A single arginine stood out at this site, a positive charge projecting from a helix among otherwise largely hydrophobic side chains. It belonged to the target, a DUF4442 domain-containing protein from Myxococcota, against which a 76-residue minibinder was designed.

Target sequence: MRLSQALPNWIPLKLDLSRFGESNPIREVWDRLSGLPGGTIIFSRFLGMLAPYSGTIKAHVVELRHGYARVLMEDRRAVRNHLDSVHAIALINLAEITTGVAMMYGIPDDARGILRGLSIEYLKKARGTIQGECHVDPPDSNEKRAYTVEAVLTDTNGELVARAKADWLIGPKR

Starting binder: SIEEELEKLRAAGKLSPKKFVEAIAKLLGDNPDDDEPYDQVFDIIEENSSDPLELVYLYLEALGKFKKYTDYDFNQ

Computed backbone of the complex, before any changes:
């Protein structure tokens, strides 16, 4: 389905569903929304609808640029374990999201990525809002290659609660 | 509340994209950076649509940057 816009061509060409595979939807949607009122909130729910399982932690992407992402997860009851701390699985999901958006934002329009491996080291009980942060050097080509991308998870005091590594396989779209 | 209005419309079988645009526009006018009211509205939208781009288009229309669901006038 193609959606019309009232302004000449800038939205339909970039967000047209029939052309989804010809663009980088993470970069296009972020760049269009992030400077608008509520835009990071809308982007984050868009991302959660793309990946509905990951949407259950209601992560909020607050900063995203080439080679960098910062993502918050609130300590809601739905993400807690039986000891009233943030669940280990919610933490690794936050790390997956953080490394994923940092990498996917930066790859070329003719590239795609898939998560191939994910590991996490839990260092401290996690309570309160948790921040995921990722620095990466995304490839500038679609050459098939795997990249190890690290996310650090910190609490509101800036203390490290977990460190994760994601193995992202980047290659050409088909 | 906006959530209560949407729930009443759902019960009456009267939910529509136009009503979602109006709800988002009110949230933007009241508290654009407060995510909790958005969460409630978005949960209802997600029960009625699985298309992530539809959410983006509803939002852009609520800001007046797109016209598909309402009679919005871009000359404002």
């Amino acid at each position: 389905m193609r959606l019309s816009q009232a302004l000449p061509n800038w939205i339909p060409l970039k967000l047209d569903l029939s052309r989804f595979g010809e663009s980088n939807p993470i970069r296009e949607v972020w760049d269009r929304l992030s400077g608008l009122p509520g835009g990071t909130i809308i982007f984050s729910r868009f991302l959660g609808m793309l990946a509905p399982y990951s949407g259950t932690i209601k992560a909020h992407v607050v900063e995203l640029r080439h080679g960098y992402a910062r993502v918050l997860m609130e300590d809601r009851r739905a993400v807690r374990n039986h000891l009233d701390s943030v669940h280990a699985i919610a933490l690794i999901n936050l790390a997956e999201i953080t490394t994923g958006v940092a990498m996917m934002y930066g790859i070329p329009d003719d590239a795609r990525g898939i998560l191939r491996g994910l590991s996490i080291e839990y260092l401290k009980k996690a309570r309160g809002t948790i921040q995921g942060e990722c620095h990466v050097d995304p490839p500038d080509s679609n050459e098939k290659r795997a990249y190890t991308v690290e996310a650090v998870l910190t609490d509101t005091n800036g203390e490290l609660v977990a460190r994760a590594k994601a193995d992202w396989l980047i290659g050409p779209k088909r | 509340s906006i959530e209560e209005e949407l729930e009443k419309l759902r019960a009456a079988g009267k939910l529509s994209p136009k009503k979602f645009v109006e709800a988002i526009a009110k949230l933007l006018g009241d508290n654009p950076d407060d995510d909790e009211p958005y969460d409630q509205v978005f949960d209802i939208i997600e029960e009625n649509s699985s298309d992530p781009l539809e959410l983006v288009y509803l939002y852009l229309e609520a800001l007046g940057k797109f016209k598909k669901y309402t009679d919005y006038d871009f000359n404002q």

Nothing here was measured: the structures were computed, and every effect on binding was a prediction drawn from the modelled interface.

That arginine, Arg45, initially formed salt bridges with Asp39, Asp43 and Glu46 on the binder's third helix. The binder's fourth helix covered a hydrophobic patch that included the target's Leu33, Leu36, Ile42, Phe46 and Met49. Each mutant was built on, and compared with, the best design so far, called the template.

## Mutant 1: position 39

Swapping aspartate 39 to glutamate was predicted to be strongly deleterious. Asp39 had formed a salt bridge with the target's Arg45, whereas the mutant could not be placed reliably on the target. Since the charge was unchanged, the extra methylene may have put the carboxylate in an awkward position. The swap was dropped.

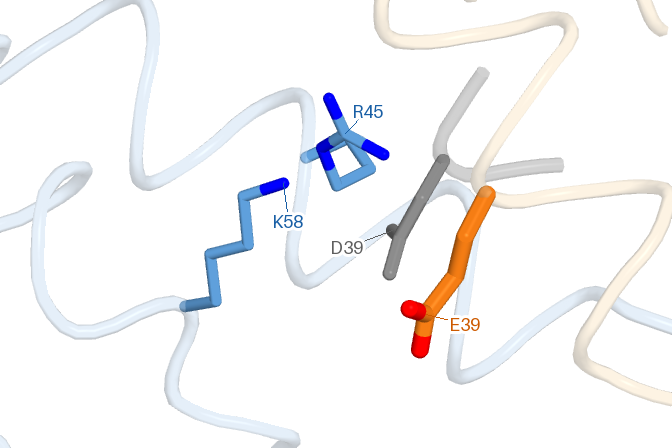
Binder aspartate 39 to glutamate beside the target's Arg45 and Lys58, with the old side chain gray, the new one orange and target residues blue. Only one of the repeated predictions is pictured each time, with dashes for its possible hydrogen bonds; the text counts only contacts that most of the models share.

## Mutant 2: positions 38 and 52

Tyrosine 38 to histidine, together with proline 52 to serine, was expected to hurt badly. Tyr38 had rested against the target's Ile41 and Ile42, and Pro52 against its Phe46, Met49 and Leu50. No trustworthy binding arrangement emerged for the mutant. Both swaps put more polar side chains against hydrophobic surface, so either could have been responsible, and neither was kept.

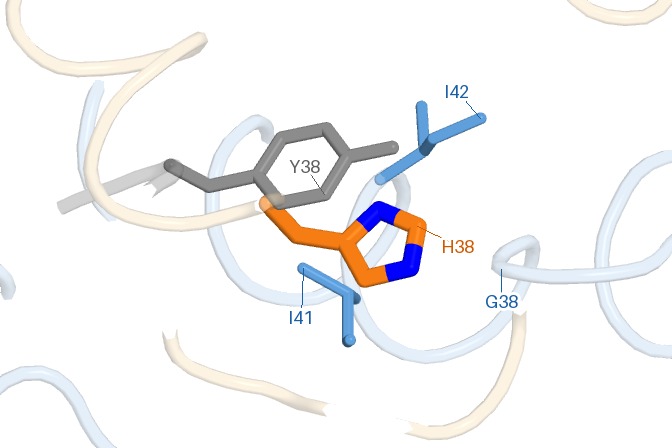
Binder tyrosine 38 to histidine, with the target's Gly38, Ile41 and Ile42.

## Mutant 3: positions 43 and 68

Aspartate 43 to phenylalanine and lysine 68 to valine were jointly predicted to be highly deleterious. Asp43 had paired with the target's Arg45 and Lys58, while Lys68 sat in a loop without lasting target contact. The mutant's placement was too uncertain to interpret. Losing those salt bridges was the likelier cause, although the swaps were not tested separately. The template stayed.

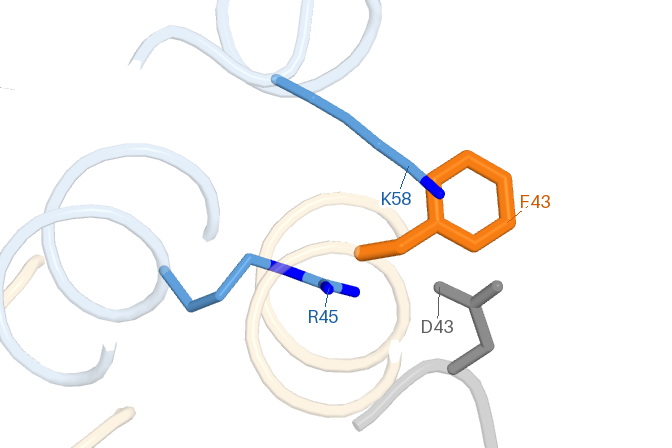
Binder aspartate 43 to phenylalanine near the target's Arg45 and Lys58, with the mutant overlaid on the earlier pose.

## Mutant 4: position 65

With lysine 65 to glutamate, binding was expected to suffer greatly. Lys65, on the fourth helix, had only grazed the target's Trp10, yet the mutant had no dependable docked position. So marginal a contact did not explain the result, and the lysine was retained.

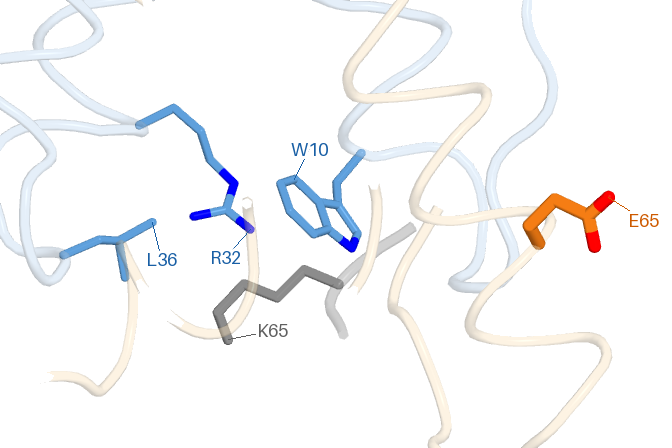
Binder lysine 65 to glutamate, overlaid on the earlier pose, with the target's Trp10, Arg32 and Leu36.

## Mutant 5: positions 35 and 39

Aspartate 35 to glutamate plus aspartate 39 to asparagine was predicted to be beneficial. Asp35 had touched the target's Ile41 and lain near the like charge of its Glu74. The longer Glu35 did both, but also reached the target's His60 and hydrogen-bonded to it. Asn39 replaced the salt bridge to the target's Arg45 with a hydrogen bond and leaned against its Lys58.

The binder also moved on the target, and neither swap could be credited alone. Still, position 39 evidently did not need a charge in this setting, and alongside the first mutant this suggested that a short side chain mattered more. This became the template.

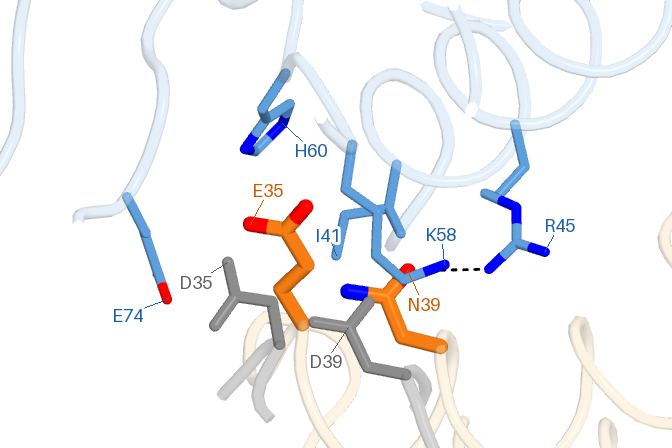
Binder aspartate 35 to glutamate and aspartate 39 to asparagine, with the target's Ile41, Arg45, Lys58, His60 and Glu74.

## Mutant 6: positions 35 and 42

Combining glutamate 35 to aspartate with phenylalanine 42 to tyrosine was expected to hurt severely. Asp35 kept the target's Ile41 but no longer reached His60. Phe42 had lain against the target's Ile42 and Arg45, whereas Tyr42 met only the arginine. The binder repositioned, and its Tyr38 lost both target isoleucines. The shorter acid, an added hydroxyl near hydrophobic surface, or both may have been at fault. Both swaps were discarded.

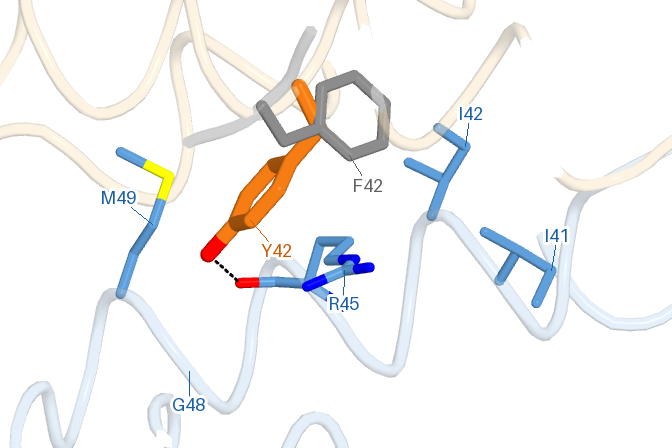
Binder phenylalanine 42 to tyrosine, with the target's Ile41, Ile42, Arg45, Gly48 and Met49.

## Mutant 7: position 53

Leucine 53 to phenylalanine was expected to help. Near the start of the fourth helix, Leu53 had contacted the target's Phe20 and Phe46. Phe53 kept both and extended to the target's Gly21. A broader aromatic side chain probably filled the space by those rings more fully. Because this swap was made alone, the gain could be assigned to it, and it entered the template.

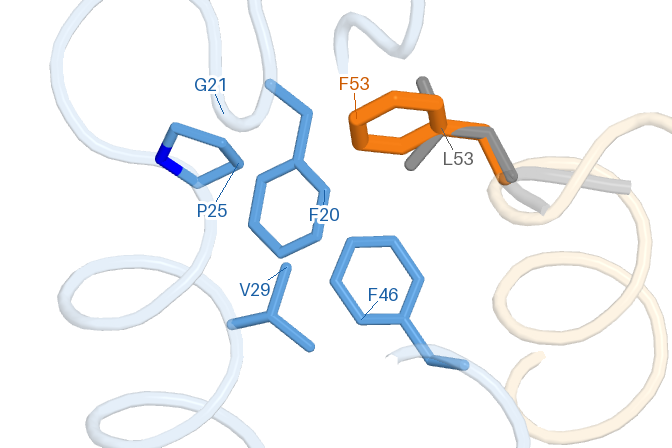
Binder leucine 53 to phenylalanine, with the target's Phe20, Gly21, Pro25, Val29 and Phe46.

## Mutant 8: positions 20 and 55

A strongly deleterious effect was predicted for phenylalanine 20 to leucine with leucine 55 to isoleucine. The binder's Phe20, on its second helix, had touched the target's Leu3, a contact the leucine did not sustain. Leu55 had met the target's Arg45 and Met49, but Ile55 held only the methionine.

The binder settled differently. Its Tyr38 and Phe42 found new contacts, but Leu28 and Pro32 left the target's Pro37, and Glu35 lost its hydrogen bond to the target's His60. A smaller residue at 20 or a beta-branched one within the helix at 55 may have disturbed the binder's own packing. Neither was carried forward.

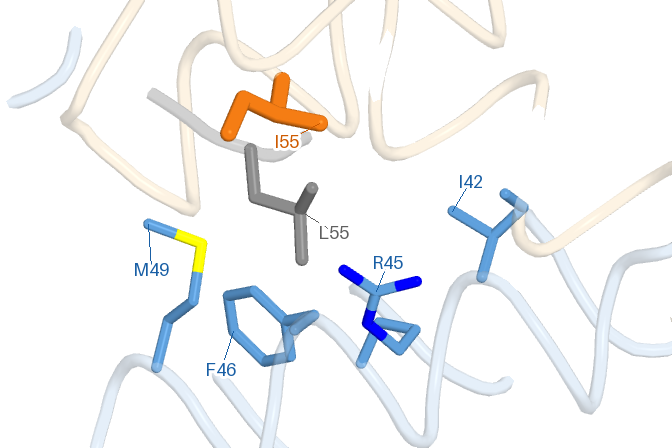
Binder leucine 55 to isoleucine, with the target's Ile42, Arg45, Phe46 and Met49.

## Mutant 9: position 65

On the current template, lysine 65 to glutamate was predicted to be very deleterious. Neither residue held a persistent target contact, yet the binding arrangement changed. The binder's Leu55 and Phe74 gained contacts, while its Phe20, Pro32 and Glu35 lost their packing against the target's Leu3, Pro37 and His60, respectively. Two templates had now fared poorly with this swap, perhaps because it added negative charge to an already acidic binder. Lys65 remained.

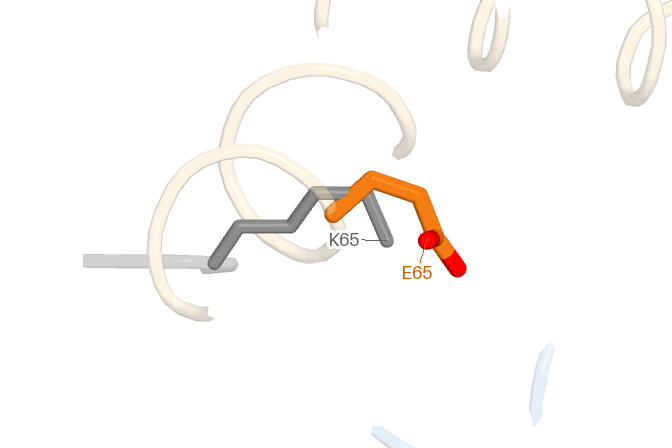
Binder lysine 65 to glutamate, with no target residue near enough to be drawn.

## Mutant 10: positions 40 and 48

Glutamine 40 to lysine and asparagine 48 to tyrosine, both on the third helix, were together predicted to be beneficial. Position 40 made no regular target contact before or after. Asn48 had rested on the target's Met1, and Tyr48 only brushed its Met1, Arg2 and Leu3. Elsewhere, the backbone of the binder's Asn39 gained a hydrogen bond to the target's Arg45. The swapped residues' own contacts did not account for the gain, so the effect may have been indirect. Both joined the template.

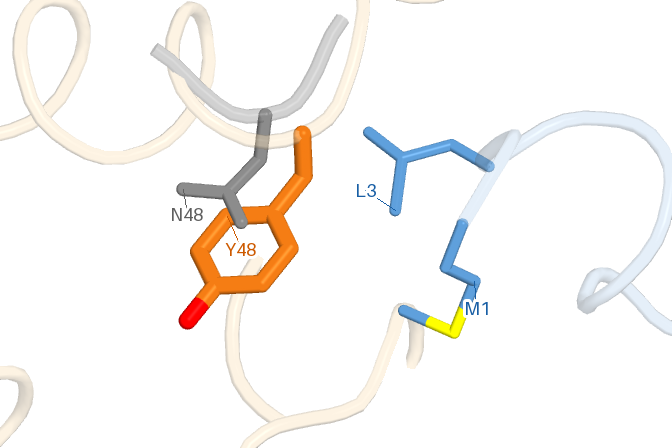
Binder asparagine 48 to tyrosine, with the target's Met1 and Leu3.

## Mutant 11: position 32

Proline 32 to isoleucine was expected to hurt. The loop residue Pro32 had sat against the target's Pro37, and Ile32 did not maintain that contact. The binder's Tyr69 also lost the target's Pro37, and its Tyr38 lost Ile42. Proline's rigid ring may have held the loop in a shape that supported these contacts. The proline stayed.

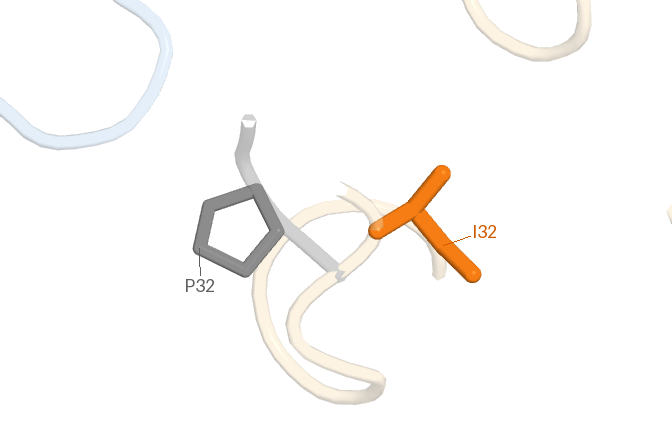
Binder proline 32 to isoleucine, with the old binder overlaid on the new pose and no target residue close enough to show.

## Mutant 12: positions 54 and 74

The pairing of glutamate 54 to tryptophan and phenylalanine 74 to leucine was predicted to be neutral. Glu54 had formed a salt bridge with the target's Arg2 and touched Leu3, whereas Trp54 lay against its Trp10. Phe74, in the binder's tail, had contacted the target's Leu17, Phe20 and Arg32, with a backbone hydrogen bond to the last. Leu74 sustained none of these.

The binder's Asn39 also let go of the target's Arg45 and Lys58, while its Phe42 gained Ile41. The new hydrophobic contacts may have offset the losses. The template was unchanged.

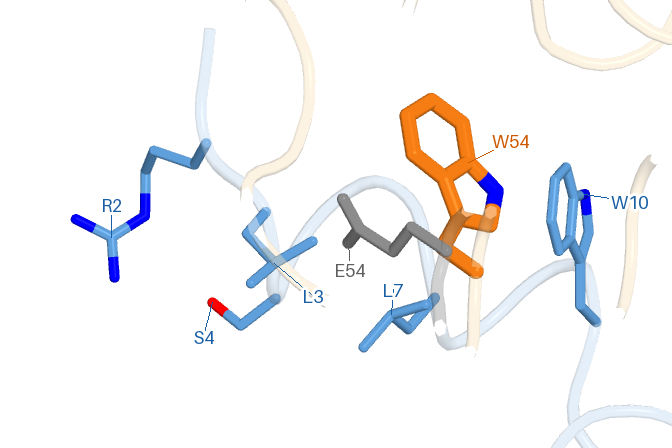
Binder glutamate 54 to tryptophan, with the target's Arg2, Leu3, Ser4, Leu7 and Trp10.

## Mutant 13: positions 37 and 63

Proline 37 to alanine alongside leucine 63 to alanine was predicted to be deleterious. Binder position 37 stayed clear of the target with either residue. Leu63 had covered the target's Leu36 and Pro37, which Ala63 no longer reached. The binder's Glu35, Asn39 and Tyr69 lost packing too, though Tyr38, Phe53 and Val56 gained some. Removing the leucine's bulk was a plausible cause, but an effect of the proline swap on the third helix could not be excluded. Both were set aside.

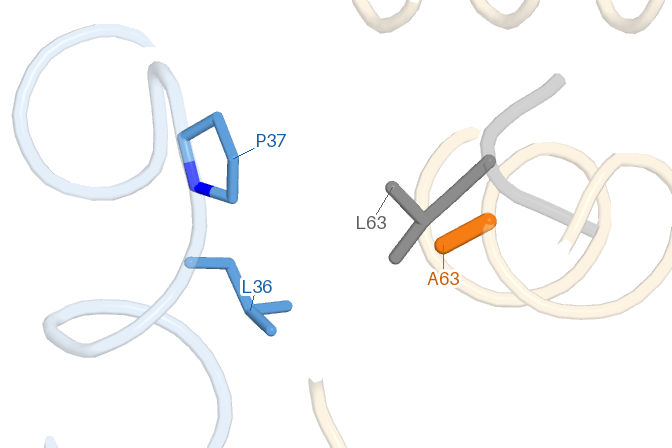
Binder leucine 63 to alanine, with the target's Leu36 and Pro37.

## Mutant 14: positions 61 and 75

Glutamate 61 to isoleucine with asparagine 75 to arginine was expected to make little difference. Ile61 turned a glancing contact with the target's Trp10 into firmer packing. Asn75 had skimmed the target's Asp16, Phe20 and Arg32, and Arg75 found no stable partner. These peripheral changes may have been minor or may have cancelled out, and they were not adopted.

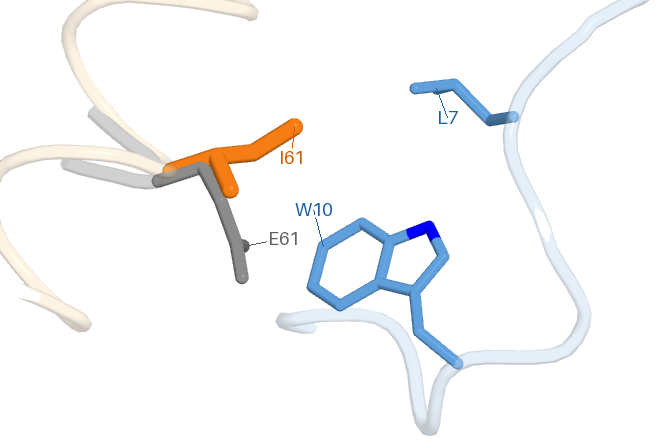
Binder glutamate 61 to isoleucine, with the target's Leu7 and Trp10.

## Mutant 15: position 75

For asparagine 75 to methionine, the prediction was neutral. Met75 gave up the asparagine's faint contacts, and the binder shifted. Its Tyr57, Tyr59 and Leu60 gained contacts with the target's Phe20, Gly39 backbone and Arg32, respectively, while Asn39 and Tyr69 lost packing. As with arginine, the result suggested that this tail position contributed little. The template stood.

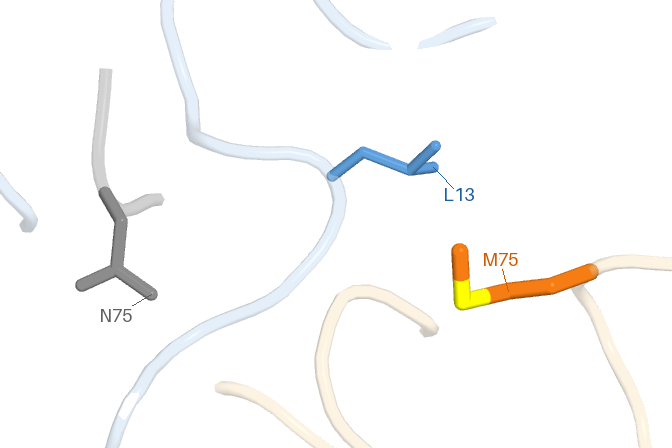
Binder asparagine 75 to methionine, with the old binder overlaid on the new pose and the target's Leu13 drawn.

## What the predictions favored

Mutant 10 was the best design overall, with a confidently modelled interface and a far better predicted result than the start. It carried Glu35, Asn39, Lys40, Tyr48 and Phe53.

Final binder: SIEEELEKLRAAGKLSPKKFVEAIAKLLGDNPDDEEPYNKVFDIIEEYSSDPFELVYLYLEALGKFKKYTDYDFNQ

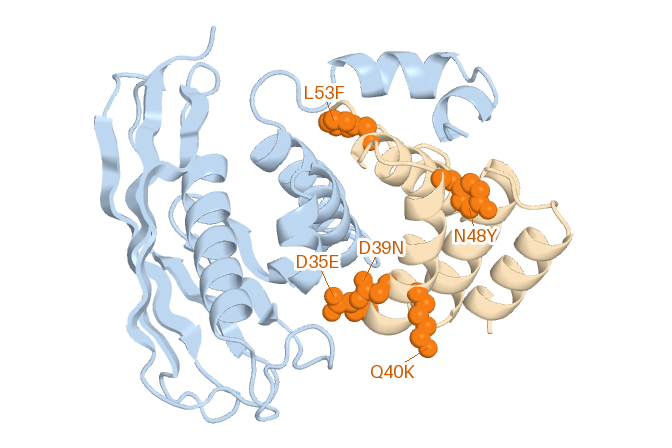
The final complex, with the target pale blue, the binder pale orange and side chains that differ from the start as orange spheres.

The predictions favored a binder that surrounded the target's Arg45 with polar partners: acids at binder positions 43 and 46, and a short side chain such as asparagine at 39. Glutamate at 35 supplied the reach to the target's His60.

Hydrophobic side chains carried much of the remaining interface. The binder's Tyr38 and Phe42 covered the target's isoleucines, while Pro52, Leu55 and Val56 covered the surface around its Phe46 and Met49. An aromatic ring at 53, against the target's Phe20 and Phe46, was the only gain traced to a single swap. The binder's Pro32, Tyr59, Leu63 and Tyr69 enclosed the target's Leu36–Pro37 loop.

The predictions argued against glutamate at binder positions 39 and 65, and against isoleucine at 32. Less certainly, because those swaps came in pairs, they disfavored smaller or more polar residues at the hydrophobic contacts, isoleucine at 55, and losing the acid at 43. Adding contact with the target's Trp10 or varying binder position 75 brought no predicted net gain.